# Fitting an antibody to an archaeal histone-fold protein

A phenylalanine on one of the target's helices sits at the heart of this site, where both chains of the starting antibody Fv touch it. Other hydrophobic side chains surround it, with aspartates and lysines nearby. The target is an archaeal protein containing a transcription factor CBF/NF-Y/archaeal histone domain.

Target: MPEIILSSQAERILREKGAKRVSKKGAKMFALAIQDFGSGIADFVVFIAKQAKKKTILKKDVESVVAQIEKKKQRFGLN

Starting Fv: VH: QVQLVQSGAEVRKPGASVKVSCKASGDGFSQRFVSWVRQAPGQGLEWMGGILPKVDLANYAQAFQGRVTITANESTSTAYMELSSLRSEDTAIYYCARRGFLKNFLAYWGAGTLVTVSS VL: DIQMTQSPSTLSASIGDRVTITCRASEGIRNNLAWYQQKPGKAPKLLIYKAGTLQSGAPSRFSGSGSGTDFTLTISSLQPDDFATYYCQQSLEMPYTFGGGTKLEIK

A model of the two together, with the target as the first chain:
Amino acid sequence: MPEIILSSQAERILREKGAKRVSKKGAKMFALAIQDFGSGIADFVVFIAKQAKKKTILKKDVESVVAQIEKKKQRFGLN
Amino acid sequence: QVQLVQSGAEVRKPGASVKVSCKASGDGFSQRFVSWVRQAPGQGLEWMGGILPKVDLANYAQAFQGRVTITANESTSTAYMELSSLRSEDTAIYYCARRGFLKNFLAYWGAGTLVTVSS
Amino acid sequence: DIQMTQSPSTLSASIGDRVTITCRASEGIRNNLAWYQQKPGKAPKLLIYKAGTLQSGAPSRFSGSGSGTDFTLTISSLQPDDFATYYCQQSLEMPYTFGGGTKLEIK
């Protein structure tokens, strides 16, 4: 699968969370992990837009999925 | 090296419900989208729905909307499929299947759970 | 929903034959197409993904091609182990629909 998330941006996230050194392979692996997880969320965003018969993904479509995730976390508490 | 272990065969009468489990092992980093696929005797494969367990997002094929509920327990790495209002046409083998890393394709399959619906 | 149409539904062939199975999507799915092999009493097994990428452990005599709406699975020289039912599946958008299957039988 082609790399969609840039390794350099993945490295920036790691450094913002306290990483002092990030290997090239480490940054690439993290980028791929972000891509893998994000693709799963994107499937639901696209599906919601399809159900509403929309051709464009709007901010509110993404917010709707995020809200569902937040609602579930409140019911289960902190994991 | 993901292994999917499904619960055993079930027999039900029409109108009842059945709940099939699917326990994942092997892959130690994350749970990925789990699909449920059924196959009636002599018939093809039918995607029923699936769940992304980490965030508890589920979706169902239209044919099963209202009768199927798919859930997951992340702490036990187990997905569940419950089908209600059973009919004889629901007699089938029910598979759980999971995609691999960066693949939106079903790389790992359980052995299947036979559900028989008869009067 | 995206419908997947496989043809033929049944195919009779001899060991050593070149076999081609086709799959058509009702709308463009780019390369989001997988092929599965299923033997009686067994779960399906992923054979080809991304339309043309051979899954690890699958024999090299299997190949896939196509993009958009028209896809093919080819077995270059049929072996006894290849008599099975083959399914395509689109993975572009939920519901992730399967084709109706192609049963490959001994002639």
């Amino acid at each position: 699968m082609p790399e969609i998330i840039l390794s350099s941006q993945a490295e920036r996230i790691l450094r913002e969370k306290g990483a002092k050194r990030v290997s090239k392979k480490g940054a690439k692996m993290f980028a791929l992990a972000i891509q893998d997880f994000g693709s799963g969320i994107a499937d639901f965003v696209v599906f919601i837009a399809k159900q509403a018969k929309k051709k464009t993904i709007l901010k509110k479509d993404v917010e709707s999925v995020v809200a569902q995730i937040e609602k579930k976390k409140q019911r289960f508490g902190l994991n | 090296q993901v292994q999917l272990v499904q619960s055993g065969a079930e027999v039900r009468k029409p109108g009842a419900s059945v709940k099939v489990s699917c326990k994942a092992s092997g892959d130690g980093f994350s749970q990925r989208f789990v699909s449920w696929v059924r196959q009636a005797p002599g018939q093809g494969l039918e995607w029923m729905g699936g769940i992304l367990p980490k965030v508890d997002l589920a979706n169902y094929a239209q044919a099963f909307q209202g009768r199927v509920t798919i859930t997951a327990n992340e702490s036990t790495s187990t997905a569940y499929m419950e089908l209600s209002s059973l009919r004889s046409e629901d007699t089938a083998i029910y598979y759980c299947a999971r995609r691999g890393f960066l693949k939106n394709f079903l790389a790992y399959w359980g052995a299947g759970t036979l559900v028989t619906v008869s009067s | 929903d995206i419908q997947m149409t496989q043809s033929p539904s049944t195919l009779s062939a001899s060991i050593g034959d070149r076999v081609t199975i086709t799959c058509r999507a009702s709308e463009g799915i780019r390369n989001n197409l997988a092929w599965y092999q299923q033997k009686p009493g067994k779960a399906p097994k992923l054979l080809i993904y991304k339309a043309g990428t051979l899954q690890s452990g699958a024999p090299s005599r299997f190949s896939g091609s196509g993009s958009g709406t028209d896809f093919t699975l080819t077995i270059s020289s049929l072996q006894p182990d290849d008599f099975a039912t083959y399914y395509c599946q689109q993975s572009l958008e939920m519901p992730y629909t399967f084709g109706g299957g192609t049963k490959l039988e001994i002639k």

All structures here are models, and every binding outcome is a prediction drawn from them, not a measurement. Numbering runs sequentially along each chain. Antibody residues are marked heavy-chain or light-chain; the rest, including that central Phe44, are the target's. Each trial mutates the template, meaning the best design so far, and is compared with it.

## 1. Heavy-chain K54A and V55T

In CDR-H2, heavy-chain Lys54 rests against Phe37 and heavy-chain Val55 against Ile69. Predicted binding is stronger, and both mutations enter the template. The alanine keeps Phe37 and adds a backbone hydrogen bond to Lys72, while the threonine touches both Phe37 and Ile69. Removing a positive charge near Lys72 may help, though the two effects cannot be separated.

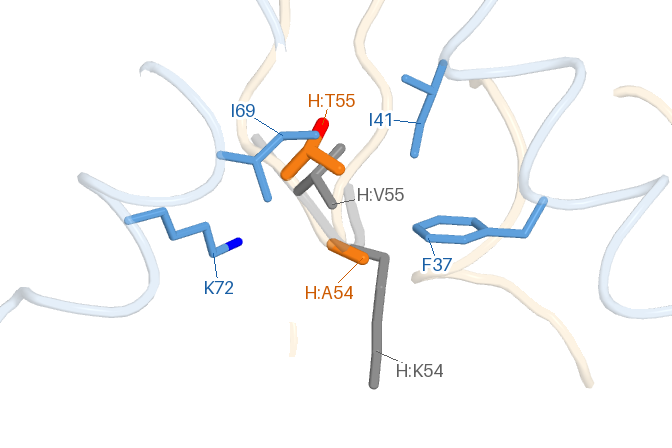
Heavy-chain K54A and V55T with Phe37, Ile41, Ile69 and Lys72; old side chains are gray, new ones orange and target residues blue. In every panel, a dashed line is a polar contact in that particular model; the discussion ignores those that don't recur across predictions.

## 2. Heavy-chain Q31L

Heavy-chain Gln31, in CDR-H1, lies against Phe37. The mutant ranks worse and is dropped. Leucine keeps that contact, but heavy-chain Leu52 trades Phe37, Gly40 and Ile41 for Phe44, suggesting that the neighboring loop sits less snugly.

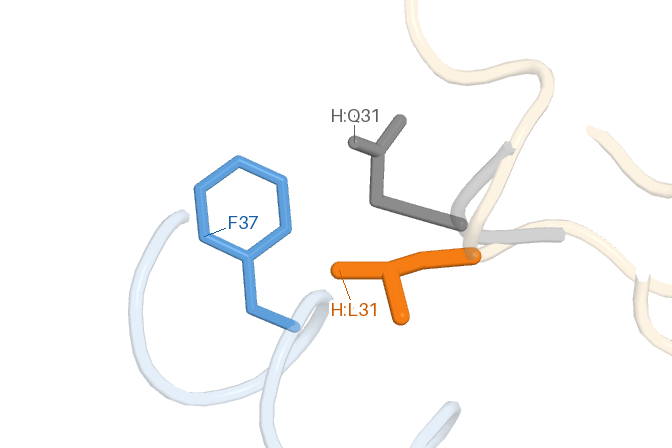
Heavy-chain Q31L beside Phe37, with the old binder laid onto the new pose.

## 3. Heavy-chain N59G

Heavy-chain Asn59, in CDR-H2, contacts Phe47. The predicted effect is positive, so the template takes the glycine. It only grazes Phe44 and Phe47, and heavy-chain Arg99 switches its salt bridge from Asp36 to Asp43. A polar side chain may have been crowding the two rings.

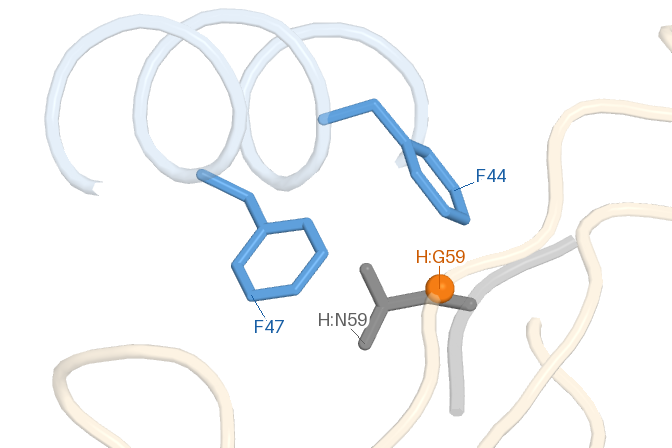
Heavy-chain N59G with Phe44 and Phe47.

## 4. Heavy-chain R99Y and L102F

In CDR-H3, heavy-chain Arg99 pairs with Asp43. Heavy-chain Leu102 touches Leu32, Gln35 and Asp36, hydrogen-bonding to the last through its backbone. Predicted binding is far weaker, and the template stands. The tyrosine finds no lasting partner, and the phenylalanine lies against Met1, Met29 and Leu32 instead. Losing both polar links to the aspartates is a plausible cause.

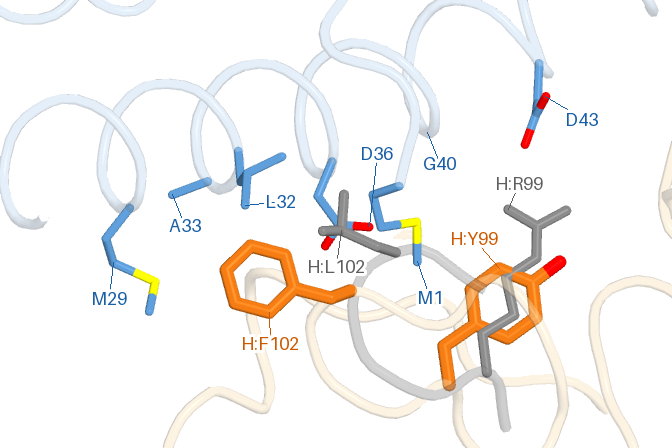
Heavy-chain R99Y and L102F with Met1, Met29, Leu32, Asp36 and Asp43.

## 5. Heavy-chain Q31G and T55L

Both old residues touch Phe37, and heavy-chain Thr55 also meets Ile69. This pair ranks worse and is discarded. The glycine loses contact, while the leucine adds Ile41. Heavy-chain Leu52 and Ala54 leave Phe37, and heavy-chain Asp56 loses its salt bridge to Lys72. The bulkier leucine may displace CDR-H2, but the missing glutamine could also matter.

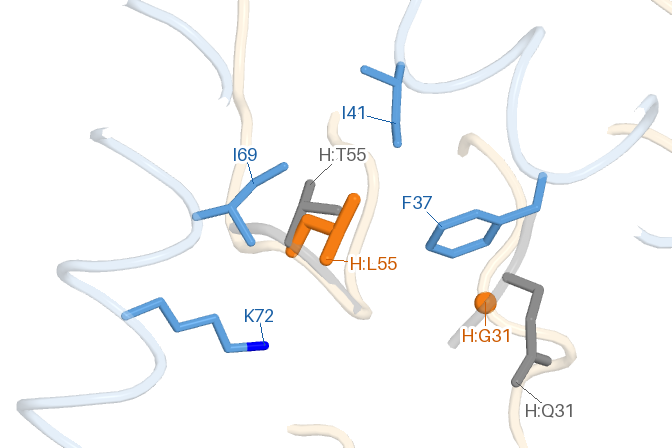
Heavy-chain Q31G and T55L with Phe37, Ile41, Ile69 and Lys72.

## 6. Heavy-chain F33N and A58T

Heavy-chain Phe33, in CDR-H1, leans on Phe44, which heavy-chain Ala58 only brushes. The design ranks better and becomes the template. The asparagine keeps Phe44 and hydrogen-bonds to Asp43, while heavy-chain Arg99 leaves Asp43 for the backbone of Asp36. A small amide seems suited to this partly acidic spot, although the threonine, still peripheral, may contribute.

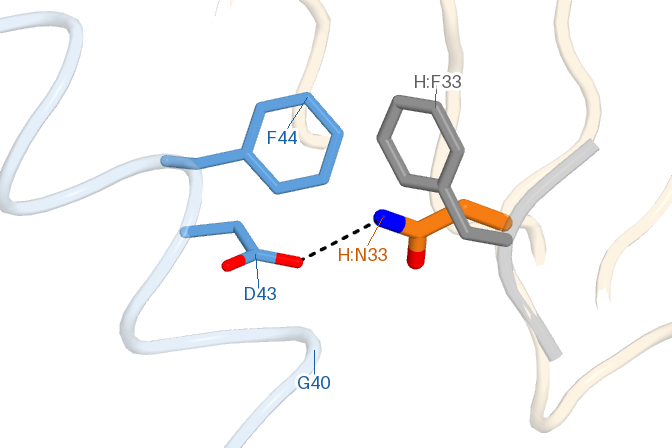
Heavy-chain F33N with Gly40, Asp43 and Phe44.

## 7. Heavy-chain F105E

Heavy-chain Phe105, in CDR-H3, has no persistent contact with the target. The predicted effect is neutral, and the phenylalanine stays. Glutamate makes no contact either, which probably explains the tolerance, though heavy-chain Asn33 loses its bond to Asp43.

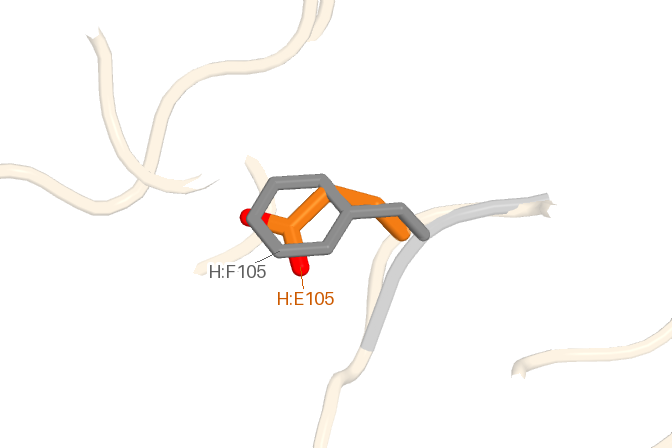
Heavy-chain F105E, with no target residue close enough to draw.

## 8. Heavy-chain Q31L and F101H

Heavy-chain Gln31 now just skims Asp36 and Phe37, while heavy-chain Phe101, in CDR-H3, covers Met29, Leu32, Ala33 and Asp36. Predicted binding is weaker, so neither mutation is kept. The leucine contacts Phe37 and heavy-chain Asn104 gains a hydrogen bond to Asp43, but histidine retains only Asp36. Uncovering the hydrophobic patch probably costs something, although Q31L already ranked worse alone.

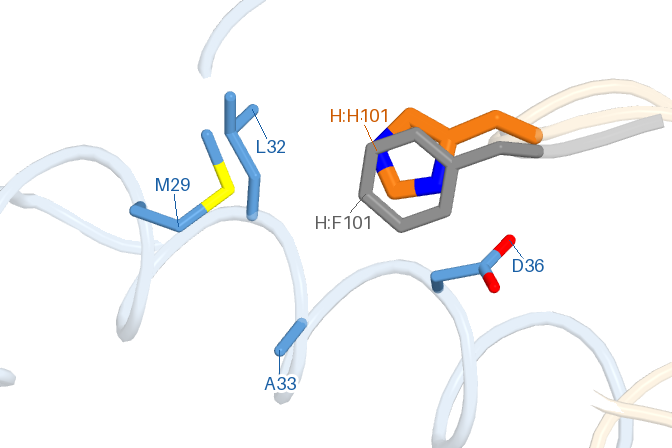
Heavy-chain F101H with Met29, Leu32, Ala33 and Asp36.

## 9. Heavy-chain D56G

Heavy-chain Asp56 forms salt bridges with Lys72 and Arg75. The ranking is essentially unchanged, as is the template. Glycine gives up both bridges, and heavy-chain Pro53 loses its backbone bond to Lys72. Perhaps these ion pairs are worth little because water solvates the charges about as well.

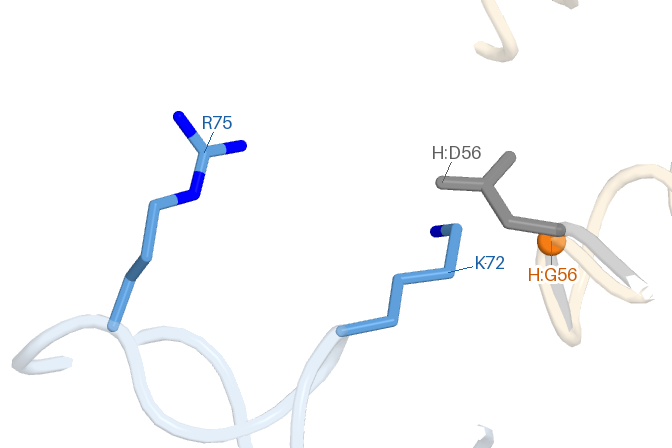
Heavy-chain D56G with Lys72 and Arg75.

## 10. Heavy-chain P53N and G59E

Heavy-chain Pro53 makes a backbone hydrogen bond to Lys72, and heavy-chain Gly59 lies just off Phe44 and Phe47. The predicted effect is strongly negative, and both are dropped. The asparagine disengages, the glutamate presses on Phe44, and heavy-chain Asn33 loses Asp43 and Phe44. A charge against the ring, or a loop no longer stiffened by proline, could be responsible.

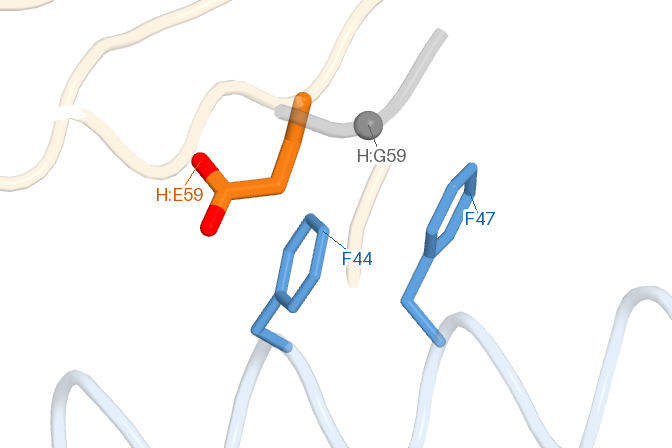
Heavy-chain G59E with Phe44 and Phe47.

## 11. Light-chain M94Y

Light-chain Met94, in CDR-L3, touches Asp43, Phe44 and Phe47, and its backbone bonds to Lys50. Predicted binding strengthens, and the tyrosine joins the template. It keeps all those contacts, and its ring probably fits the two phenylalanines better. Heavy-chain Trp47 now reaches Phe47 and heavy-chain Asn33 bonds to the Gly40 backbone, though light-chain Tyr96 lets go of Asp43.

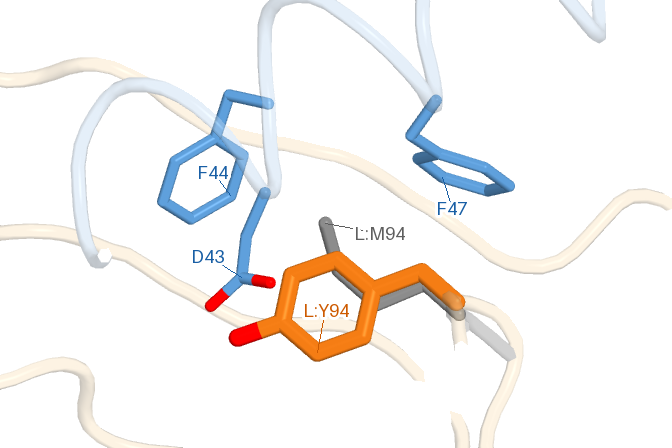
Light-chain M94Y with Asp43, Phe44 and Phe47.

## 12. Heavy-chain N33L and L102D

Heavy-chain Asn33 hydrogen-bonds to Gly40 and Asp43, and heavy-chain Leu102 lies along Leu32, Gln35 and Asp36. The variant ranks far worse and is set aside. The new leucine touches only Phe44, and the aspartate keeps just the backbone bond to Asp36. Lost hydrogen bonds, lost packing and repulsion from Asp36 may all contribute.

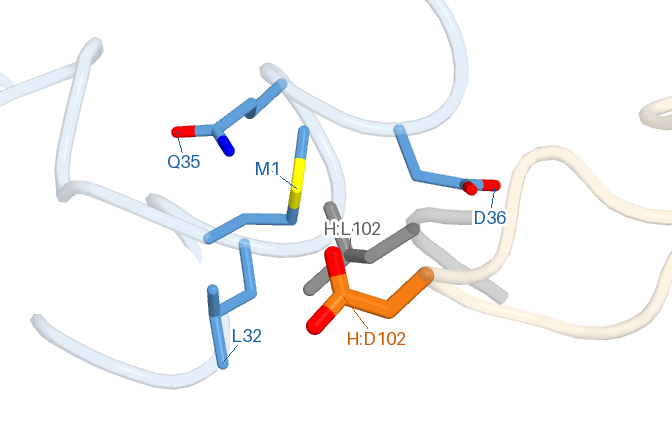
Heavy-chain L102D with Met1, Leu32, Gln35 and Asp36.

## 13. Heavy-chain G50V and F101A

Heavy-chain Gly50, in CDR-H2, is at the fringe of Phe44, and heavy-chain Phe101 covers the patch around Leu32. Predicted binding is much weaker, so the template holds. Valine meets Phe44, alanine loses the whole patch, and heavy-chain Asn33 loses Gly40 and Asp43. The missing ring is a likely cause, possibly compounded by crowding from the valine.

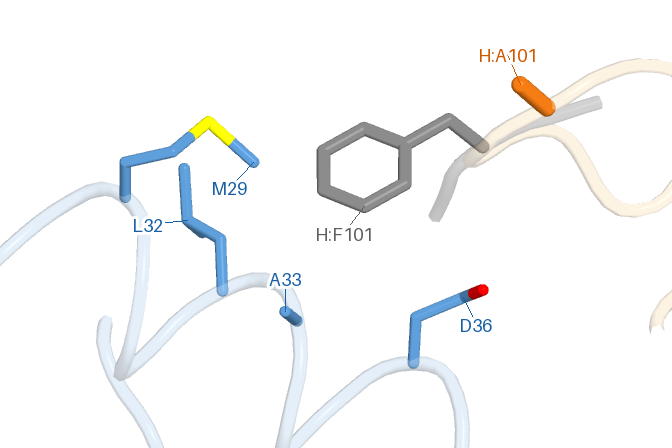
Heavy-chain F101A with Met29, Leu32, Ala33 and Asp36.

## 14. Heavy-chain F101L

Here heavy-chain Phe101, which spans Met29, Leu32, Ala33 and Asp36, changes alone. The predicted effect is negative, and leucine is not adopted. It merely brushes Asp36, and heavy-chain Arg32 loses its salt bridge to that residue. Hydrophobicity alone seems insufficient; the patch apparently needs the reach of a phenyl ring.

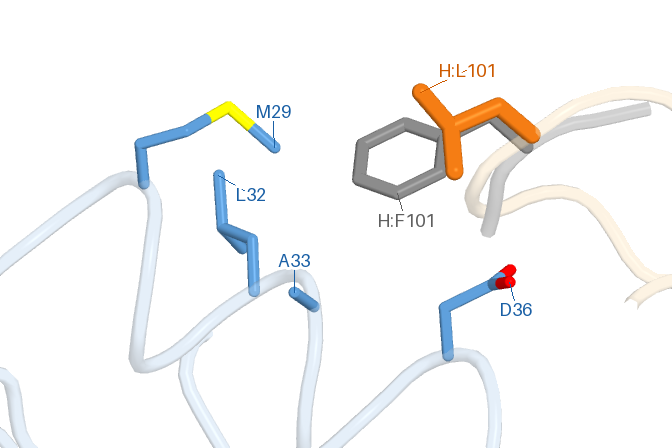
Heavy-chain F101L with Met29, Leu32, Ala33 and Asp36.

## 15. Heavy-chain G59N and light-chain Y94M

These mutations restore two starting residues. Heavy-chain Gly59 grazes Phe44 and Phe47, while light-chain Tyr94 contacts both, plus Asp43 and Lys50. The double reversion ranks much worse and is discarded. Asparagine touches both rings, methionine misses Phe47, and heavy-chain Asn33 loses its hydrogen bonds, though light-chain Tyr96 regains Asp43. This agrees with trials 3 and 11, where each forward mutation helped alone.

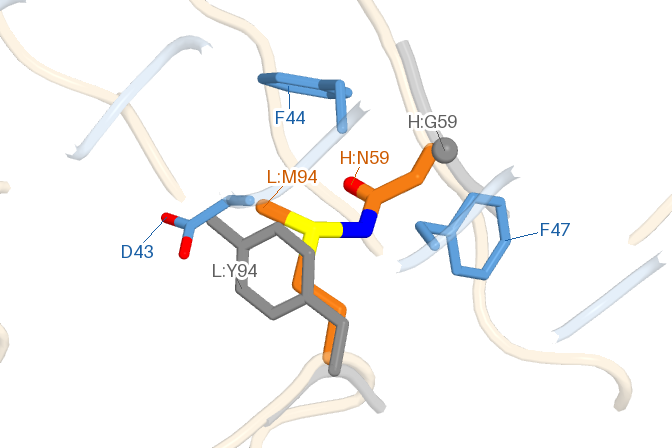
Heavy-chain G59N and light-chain Y94M with Asp43, Phe44 and Phe47.

## 16. Heavy-chain G50S and D56N

Heavy-chain Gly50 sits near Phe44, and heavy-chain Asp56 pairs with Lys72 and Arg75 and makes a backbone bond to Gln68. Predicted binding is about the same, and the template is retained. Serine contacts Phe44, and asparagine keeps only its packing against Lys72. As in trial 9, the salt bridges look dispensable, unless the serine compensates.

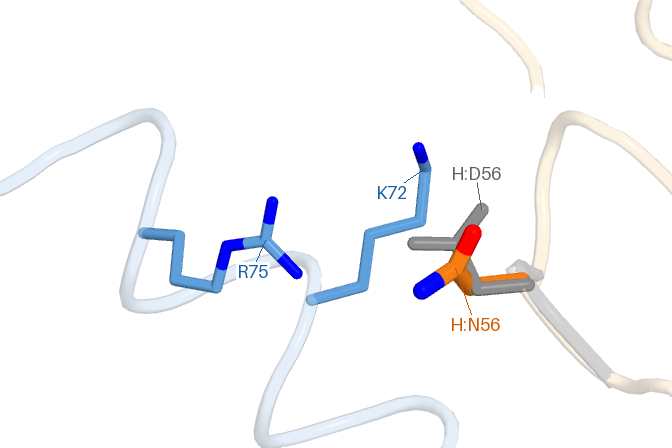
Heavy-chain D56N with Lys72 and Arg75.

## The resulting design

The best design is that of trial 11, carrying heavy-chain F33N, K54A, V55T, A58T and N59G with light-chain M94Y. It ranks far better than the start, with a confidently modeled interface.

Final Fv: VH: QVQLVQSGAEVRKPGASVKVSCKASGDGFSQRNVSWVRQAPGQGLEWMGGILPATDLTGYAQAFQGRVTITANESTSTAYMELSSLRSEDTAIYYCARRGFLKNFLAYWGAGTLVTVSS VL: DIQMTQSPSTLSASIGDRVTITCRASEGIRNNLAWYQQKPGKAPKLLIYKAGTLQSGAPSRFSGSGSGTDFTLTISSLQPDDFATYYCQQSLEYPYTFGGGTKLEIK

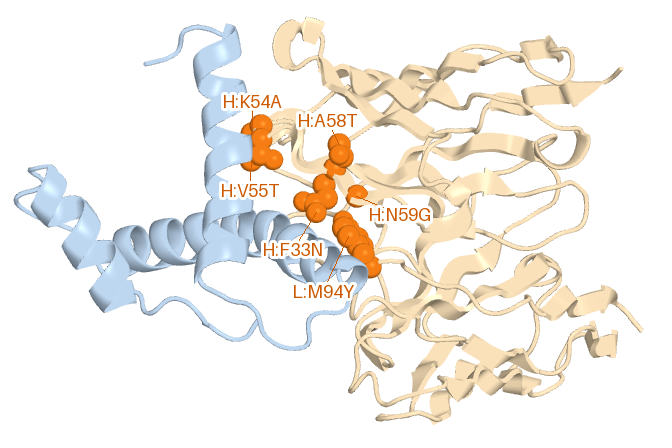
The final complex, target pale blue and binder pale orange, with side chains that differ from the start as orange spheres.

## What the target wants

The predictions favor aromatic side chains at two places: heavy-chain Phe101 over Met29, Leu32 and Ala33, and light-chain Tyr94 against Phe44 and Phe47. Beside the latter, they favor glycine at heavy-chain 59.

On evidence from paired mutations, they also favor compact residues at heavy-chain 54 and 55 near Phe37, and a small hydrogen-bond donor at heavy-chain 33 for Gly40 and Asp43. Heavy-chain Arg99 and Leu102 appear worth keeping around Asp36. Heavy-chain Leu52 and Leu57 cover the central hydrophobic surface but are untested.

Avoid shrinking heavy-chain Phe101, placing leucine at heavy-chain 31, or putting asparagine, and probably glutamate, at heavy-chain 59. The charge at heavy-chain 56 and the ring at heavy-chain 105 make little predicted difference.